The site on this SMI1/KNR4 family (SUKH-1) protein from Chitinophaga poses a mixed chemical problem. Aromatic side chains lie among acidic residues on its helices, beside glycine-rich loops with exposed backbone, so a nanobody has to cover greasy surface while satisfying polar groups that would otherwise face water. All structures and binding effects described here were inferred by computation rather than observed.

The target sequence was: MNDLLKKLVSGLDQNPPLTEEQFHTILRDIPVNFPSDYLAYMKEFNGGEGVIGENGRYVRFWPFQELLEANEDYAVDKFAPGLFFIGSDGGDTAIGLKKEEGFFIEVPFIGMSDEEAVERGGTFTDLLIFLSR

The starting nanobody was: EVQLVESGGGLVQAGGSLRLFCAASGFISNVIMDAWLRQAPGKRREWVALIQLNGRTAYADSVKDRFTISRDNAKNTVSLQMNSLKPEDTAIYFCARISSDPKPLWGQGTQVTVSS

Numbering runs sequentially along each chain, without an antibody scheme, and every mutation was in the binder.

The first mutant combined T57K in CDR2 with S100G in CDR3, and predicted binding deteriorated relative to the start. T57 had only grazed the target's F79, whereas S100 had hydrogen-bonded to the target's Y74 and G90 and rested against G91 and F109. The mutant could not be placed reliably, and neither mutation could be singled out.

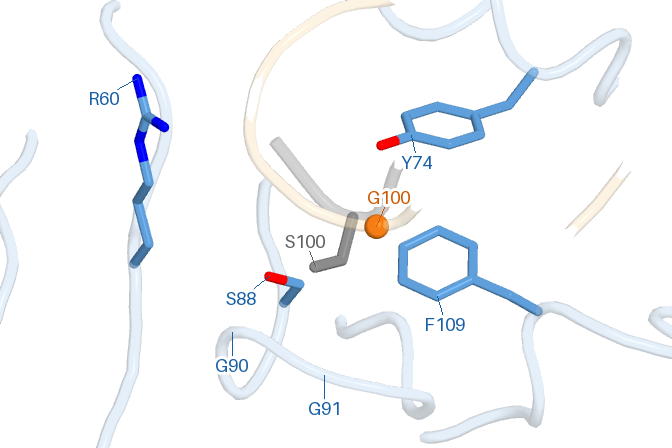
S100G near the target's Y74, G90, G91 and F109, with the old side chain in gray, the new residue in orange and target residues in blue. Throughout, dashed lines are the polar contacts of just the one model drawn; only those that persist from model to model count as bonds in the text.

For I32W in CDR1 with L53Y in CDR2, the computed outlook was strongly negative. I32 had lain against the target's Y74 and F109, and L53 against its I110. No convincing pose emerged, perhaps because one or both rings were too bulky for spaces that had held aliphatic side chains.

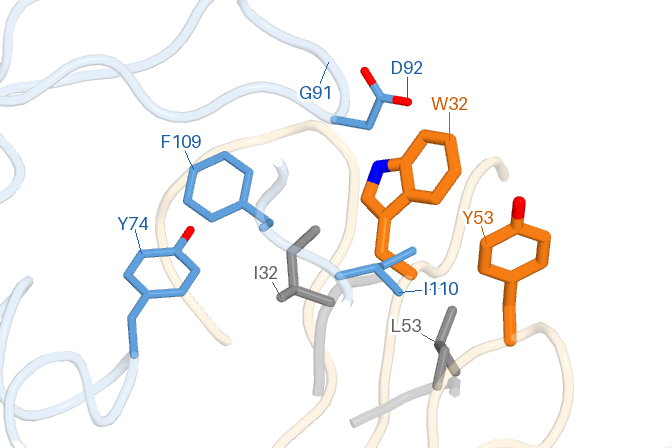
I32W and L53Y with the target's Y74, F109 and I110.

With D101G alone in CDR3, predicted affinity fell. The aspartate had merely brushed the target's R60 and Y74, and the mutant had no dependable pose, so the contacts did not explain the loss.

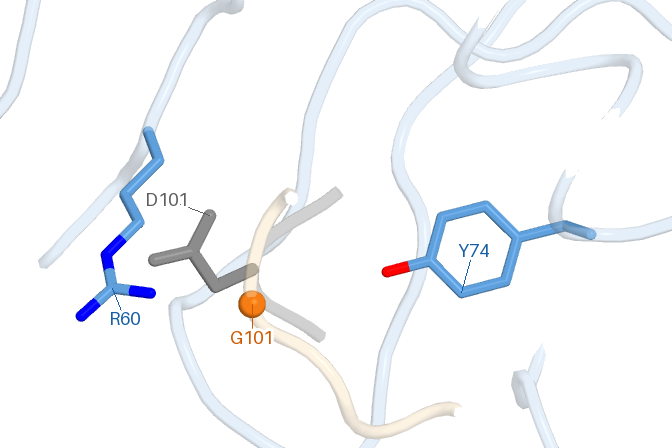
D101G beside the target's R60 and Y74.

Pairing I32A with P104N in CDR3 made modelled binding far worse. Alanine removed most of the side chain that had met the target's Y74 and F109, while asparagine replaced a rigid proline lying against its D73. Either could have mattered, and the mutant's placement was too uncertain to tell.

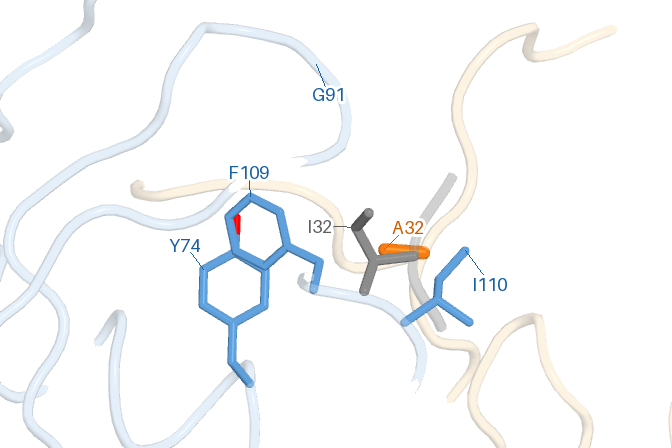
I32A laid onto the earlier design's pose, near the target's Y74, F109 and I110.

The predicted outlook for N54D in CDR2 with D101S was negative. N54 had contacted the target's I110, and D101 had skimmed its R60 and Y74. A new carboxylate beside a hydrophobic residue may have been costly, though there was no trustworthy pose to check.

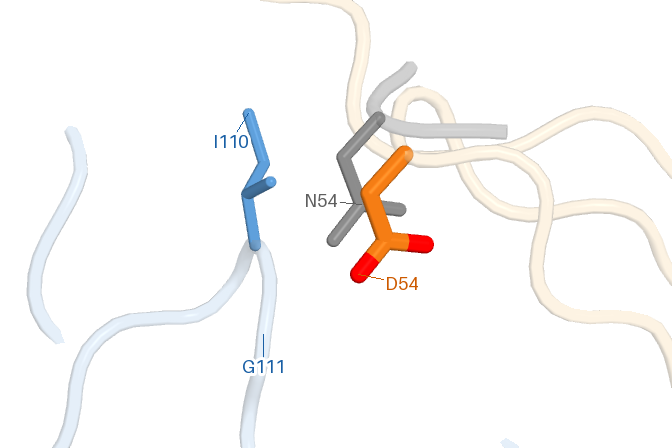
N54D next to the target's I110 and G111.

With P102M in CDR3, expected affinity stayed about level, leaving the start as the best design so far. Proline had nestled against the target's W62, A70 and Y74, whereas methionine scarcely reached Y74. New contacts may have compensated: the binder's S100 hydrogen-bonded to the target's G91 backbone, and its D101 formed a salt bridge with the target's R60.

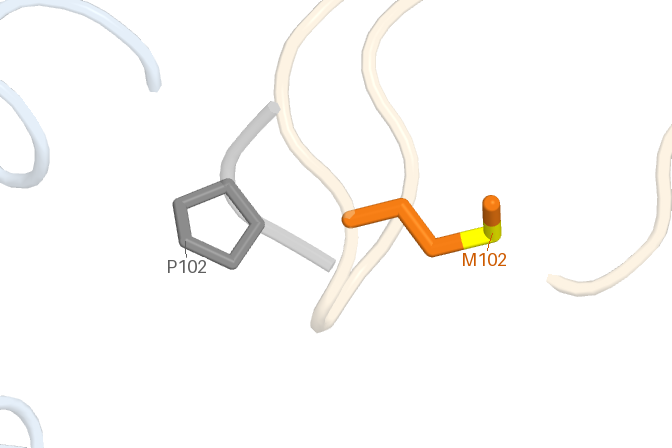
P102M, with the old binder laid onto the new pose.

I98Y in CDR3 improved predicted binding and was carried forward. Isoleucine had touched the target's Y74, while tyrosine lay across both D73 and Y74, suggesting that the broader ring covered this helix better. The binder's P104 lost its contact with D73, but its L50 reached the target's F79, and its S100 and D101 gained hydrogen bonds to the target's G91 and Y74, respectively.

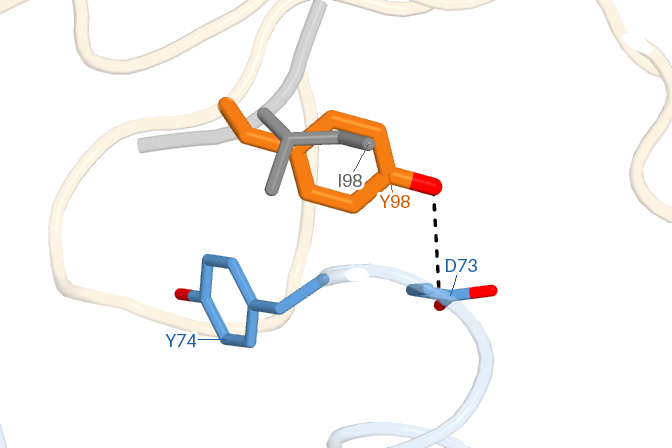
I98Y with the target's D73 and Y74.

On that background, the computed outlook for S99T with D101G was positive, and both joined the best design so far. Position 99 lost its backbone hydrogen bond to the target's Y74, while position 101 kept its own. The binder's P102 left the target's A70 and Y74 for E66, which the binder's K103 also reached. CDR3 seemed to have resettled, but since D101G alone had hurt the starting design, any benefit from glycine presumably depended on Y98, T99 or both.

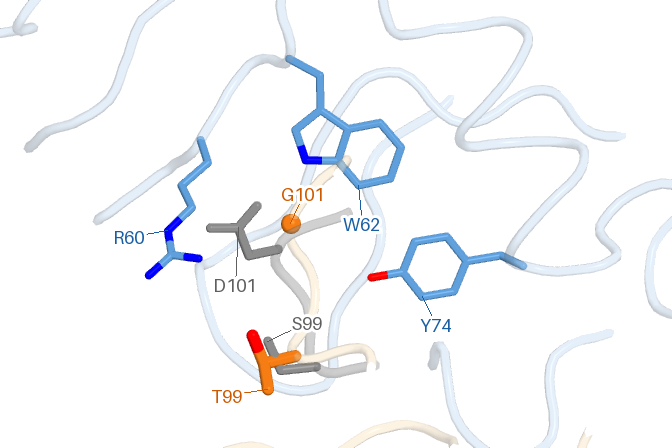
D101G and S99T near the target's R60, W62 and Y74.

With S100G alone, predicted affinity held roughly steady, and serine was retained. Glycine kept the backbone hydrogen bonds to the target's W62, Y74 and S88, but gave up serine's bonds to G90 and G91 and its contact with F109. In this setting, the main chain apparently mattered more than the hydroxyl.

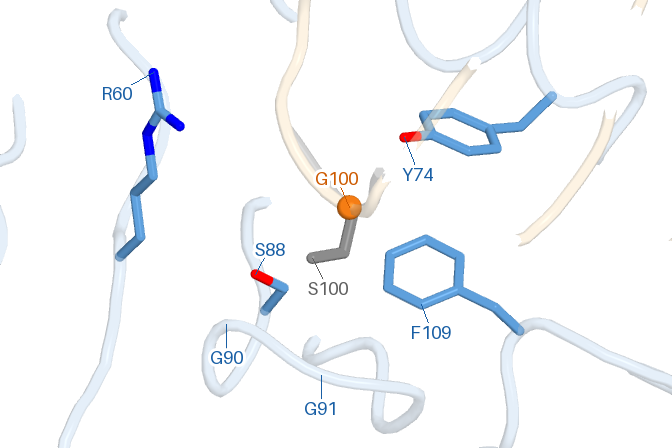
S100G among the target's Y74, S88, G90, G91 and F109.

R56Y in CDR2 with S100R sharply worsened modelled binding. R56 had leaned on the target's F79 and G111 and hydrogen-bonded to its M112 backbone, while S100 had been tucked against the target's G90 and G91. No reliable pose was found. Arginine was plausibly too large for position 100, although losing R56 could also have contributed.

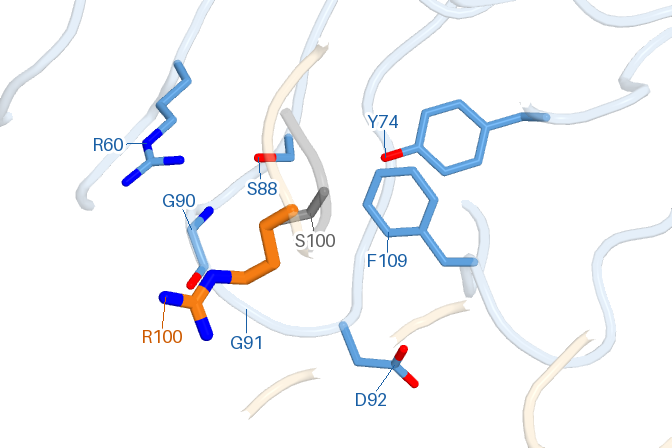
S100R with the target's R60, Y74, G90, D92 and F109.

For N54V with R56K, the predicted outlook was strongly negative. Valine preserved the contact with the target's I110, and lysine still met its F79 but lost G111 and the hydrogen bond to the M112 backbone. The binder's Q52 and Y98 also lost hydrogen bonds, despite some new packing elsewhere. Positive charge alone may not substitute for arginine's reach and hydrogen-bonding geometry, though the valine could share the blame.

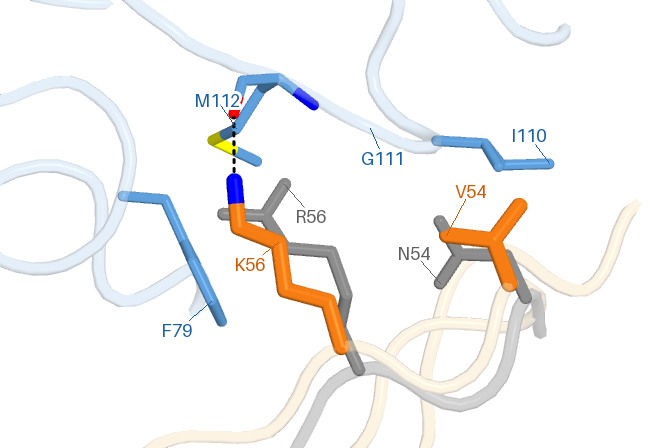
R56K and N54V beside the target's F79, I110, G111 and M112.

With I32K and S100R together, expected affinity fell steeply. I32 had by then been contacting the target's Y74, D92, F109 and I110, a largely hydrophobic group, and S100 had been hydrogen-bonding nearby. The mutant had no credible placement, and long, charged side chains probably fitted poorly at one or both positions.

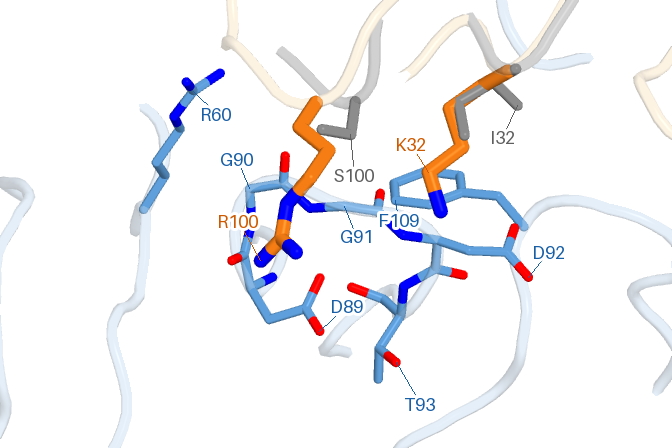
S100R and I32K laid onto the earlier design's pose, near the target's G90, G91, D92 and F109.

The reversions Y98I and G101D weakened predicted binding. Isoleucine kept the target's Y74 but lost the packing and hydrogen bond that tyrosine had come to make with D73. Aspartate lost the backbone bond to Y74, and the binder's P102 slipped from the target's E66 back to A70. This agreed with the earlier gains, without separating the two mutations.

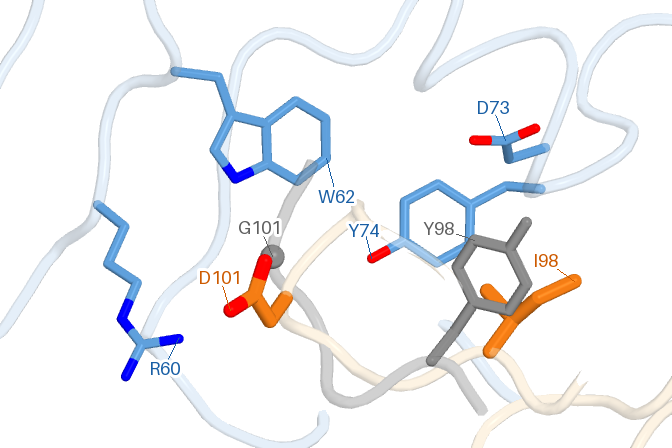
Y98I and G101D with the target's R60, W62, D73 and Y74.

The computed outlook for S100T alone was strongly negative. Serine had hydrogen-bonded to the target's W62, Y74, S88, G90 and G91, yet one added methyl group left the binder without a well-defined pose. Since glycine had been tolerated on the same background, the likeliest reading was a space too tight for a branched side chain.

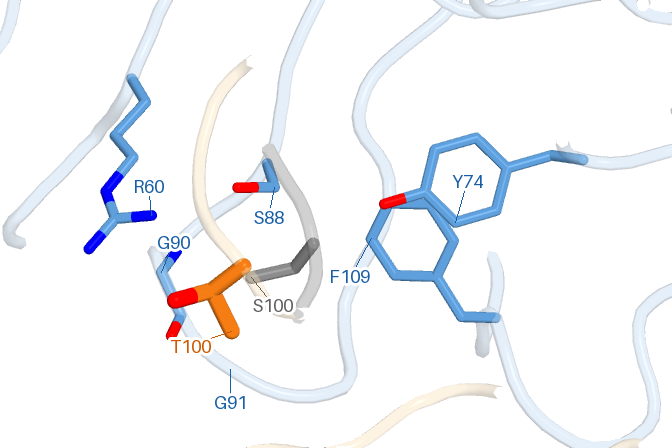
S100T laid onto the earlier design's pose, among the target's Y74, S88, G90, G91 and F109.

With I32V and M33Q in CDR1, predicted affinity rose, and this mutant became the best design so far. Valine kept the target's F109 and I110 while releasing Y74 and D92. Glutamine preserved methionine's contact with Y74 and added a hydrogen bond to the target's D73 backbone. That bond offered an attractive explanation, but neither mutation was tested alone.

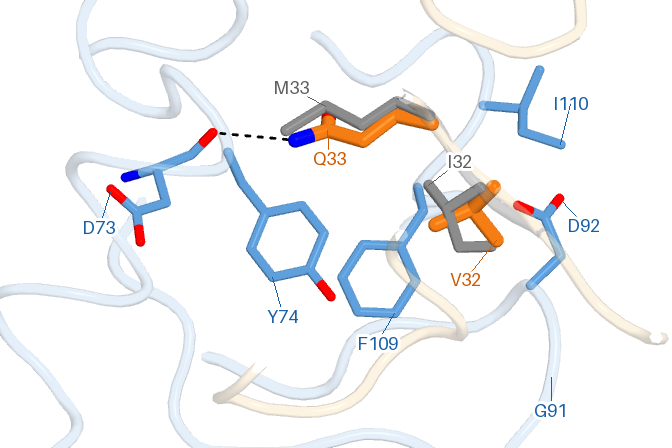
I32V and M33Q near the target's D73, Y74, F109 and I110.

K103R in CDR3 left modelled binding essentially unchanged, so lysine stayed. Both side chains lay against the target's E66 and formed a salt bridge with it, suggesting that either cation would serve.

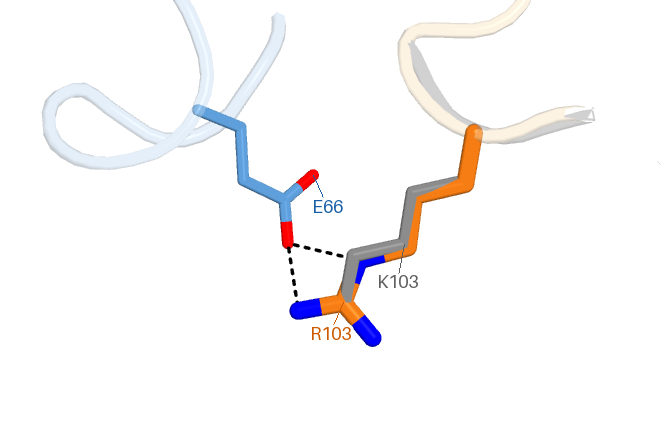
K103R beside the target's E66.

For Q52G in CDR2 with G101W, the predicted outlook was strongly negative. Glycine removed the amide that had hydrogen-bonded to the backbone of the target's F109 and G111, and tryptophan added bulk where the binder's main chain had bonded to the target's Y74. Without a secure pose, lost bonds and crowding could not be told apart.

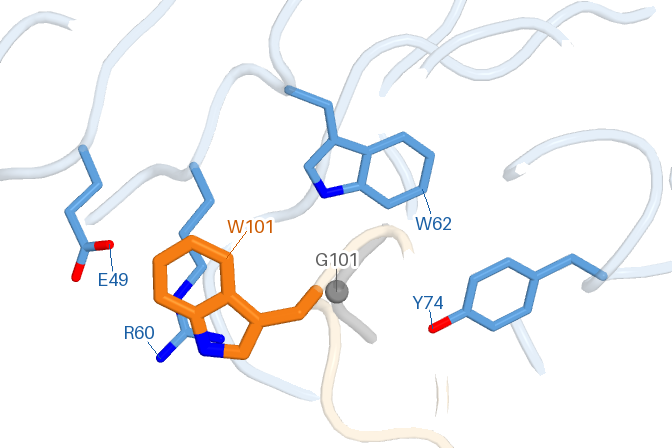
G101W with the target's E49, R60, W62 and Y74.

The best design overall carried I32V, M33Q, I98Y, S99T and D101G. It had a confidently modelled interface and was predicted to bind far better than the start.

Its sequence was: EVQLVESGGGLVQAGGSLRLFCAASGFISNVVQDAWLRQAPGKRREWVALIQLNGRTAYADSVKDRFTISRDNAKNTVSLQMNSLKPEDTAIYFCARYTSGPKPLWGQGTQVTVSS

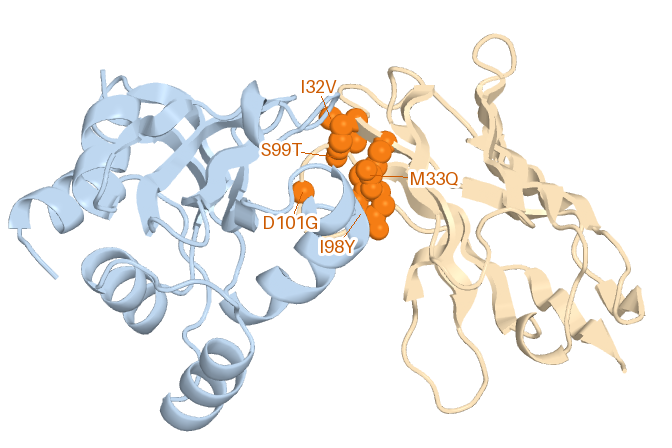
The whole final complex, with the target in pale blue, the binder in pale orange and side chains that differ from the start as orange spheres.

Against this target, the predictions favored a binder that both covered the helix bearing D73 and Y74 and hydrogen-bonded to it. Tyrosine at binder position 98 was the one gain isolated by a single mutation. Glutamine at 33 did well alongside a medium-sized aliphatic residue at 32, facing the target's F109 and I110. Position 100 needed to be small, serine or glycine, while glycine at 101 was favored only in the company of Y98 and T99.

In CDR2, the favored design kept Q52 and R56 bonded to the backbone of the target's F109 to M112 loop, with L53 and N54 against the target's I110, and L50 and A58 against its F79. Complementary charges completed the model: lysine or arginine at 103 met the target's E66, and the framework's R44 and D61, never varied, met its E72 and K78. The predictions argued most directly against branching at 100. On the weaker evidence of paired mutations, they also discouraged arginine at 100, tryptophan at 101, a tiny, bulky or charged residue at 32, and replacing Q52 or R56.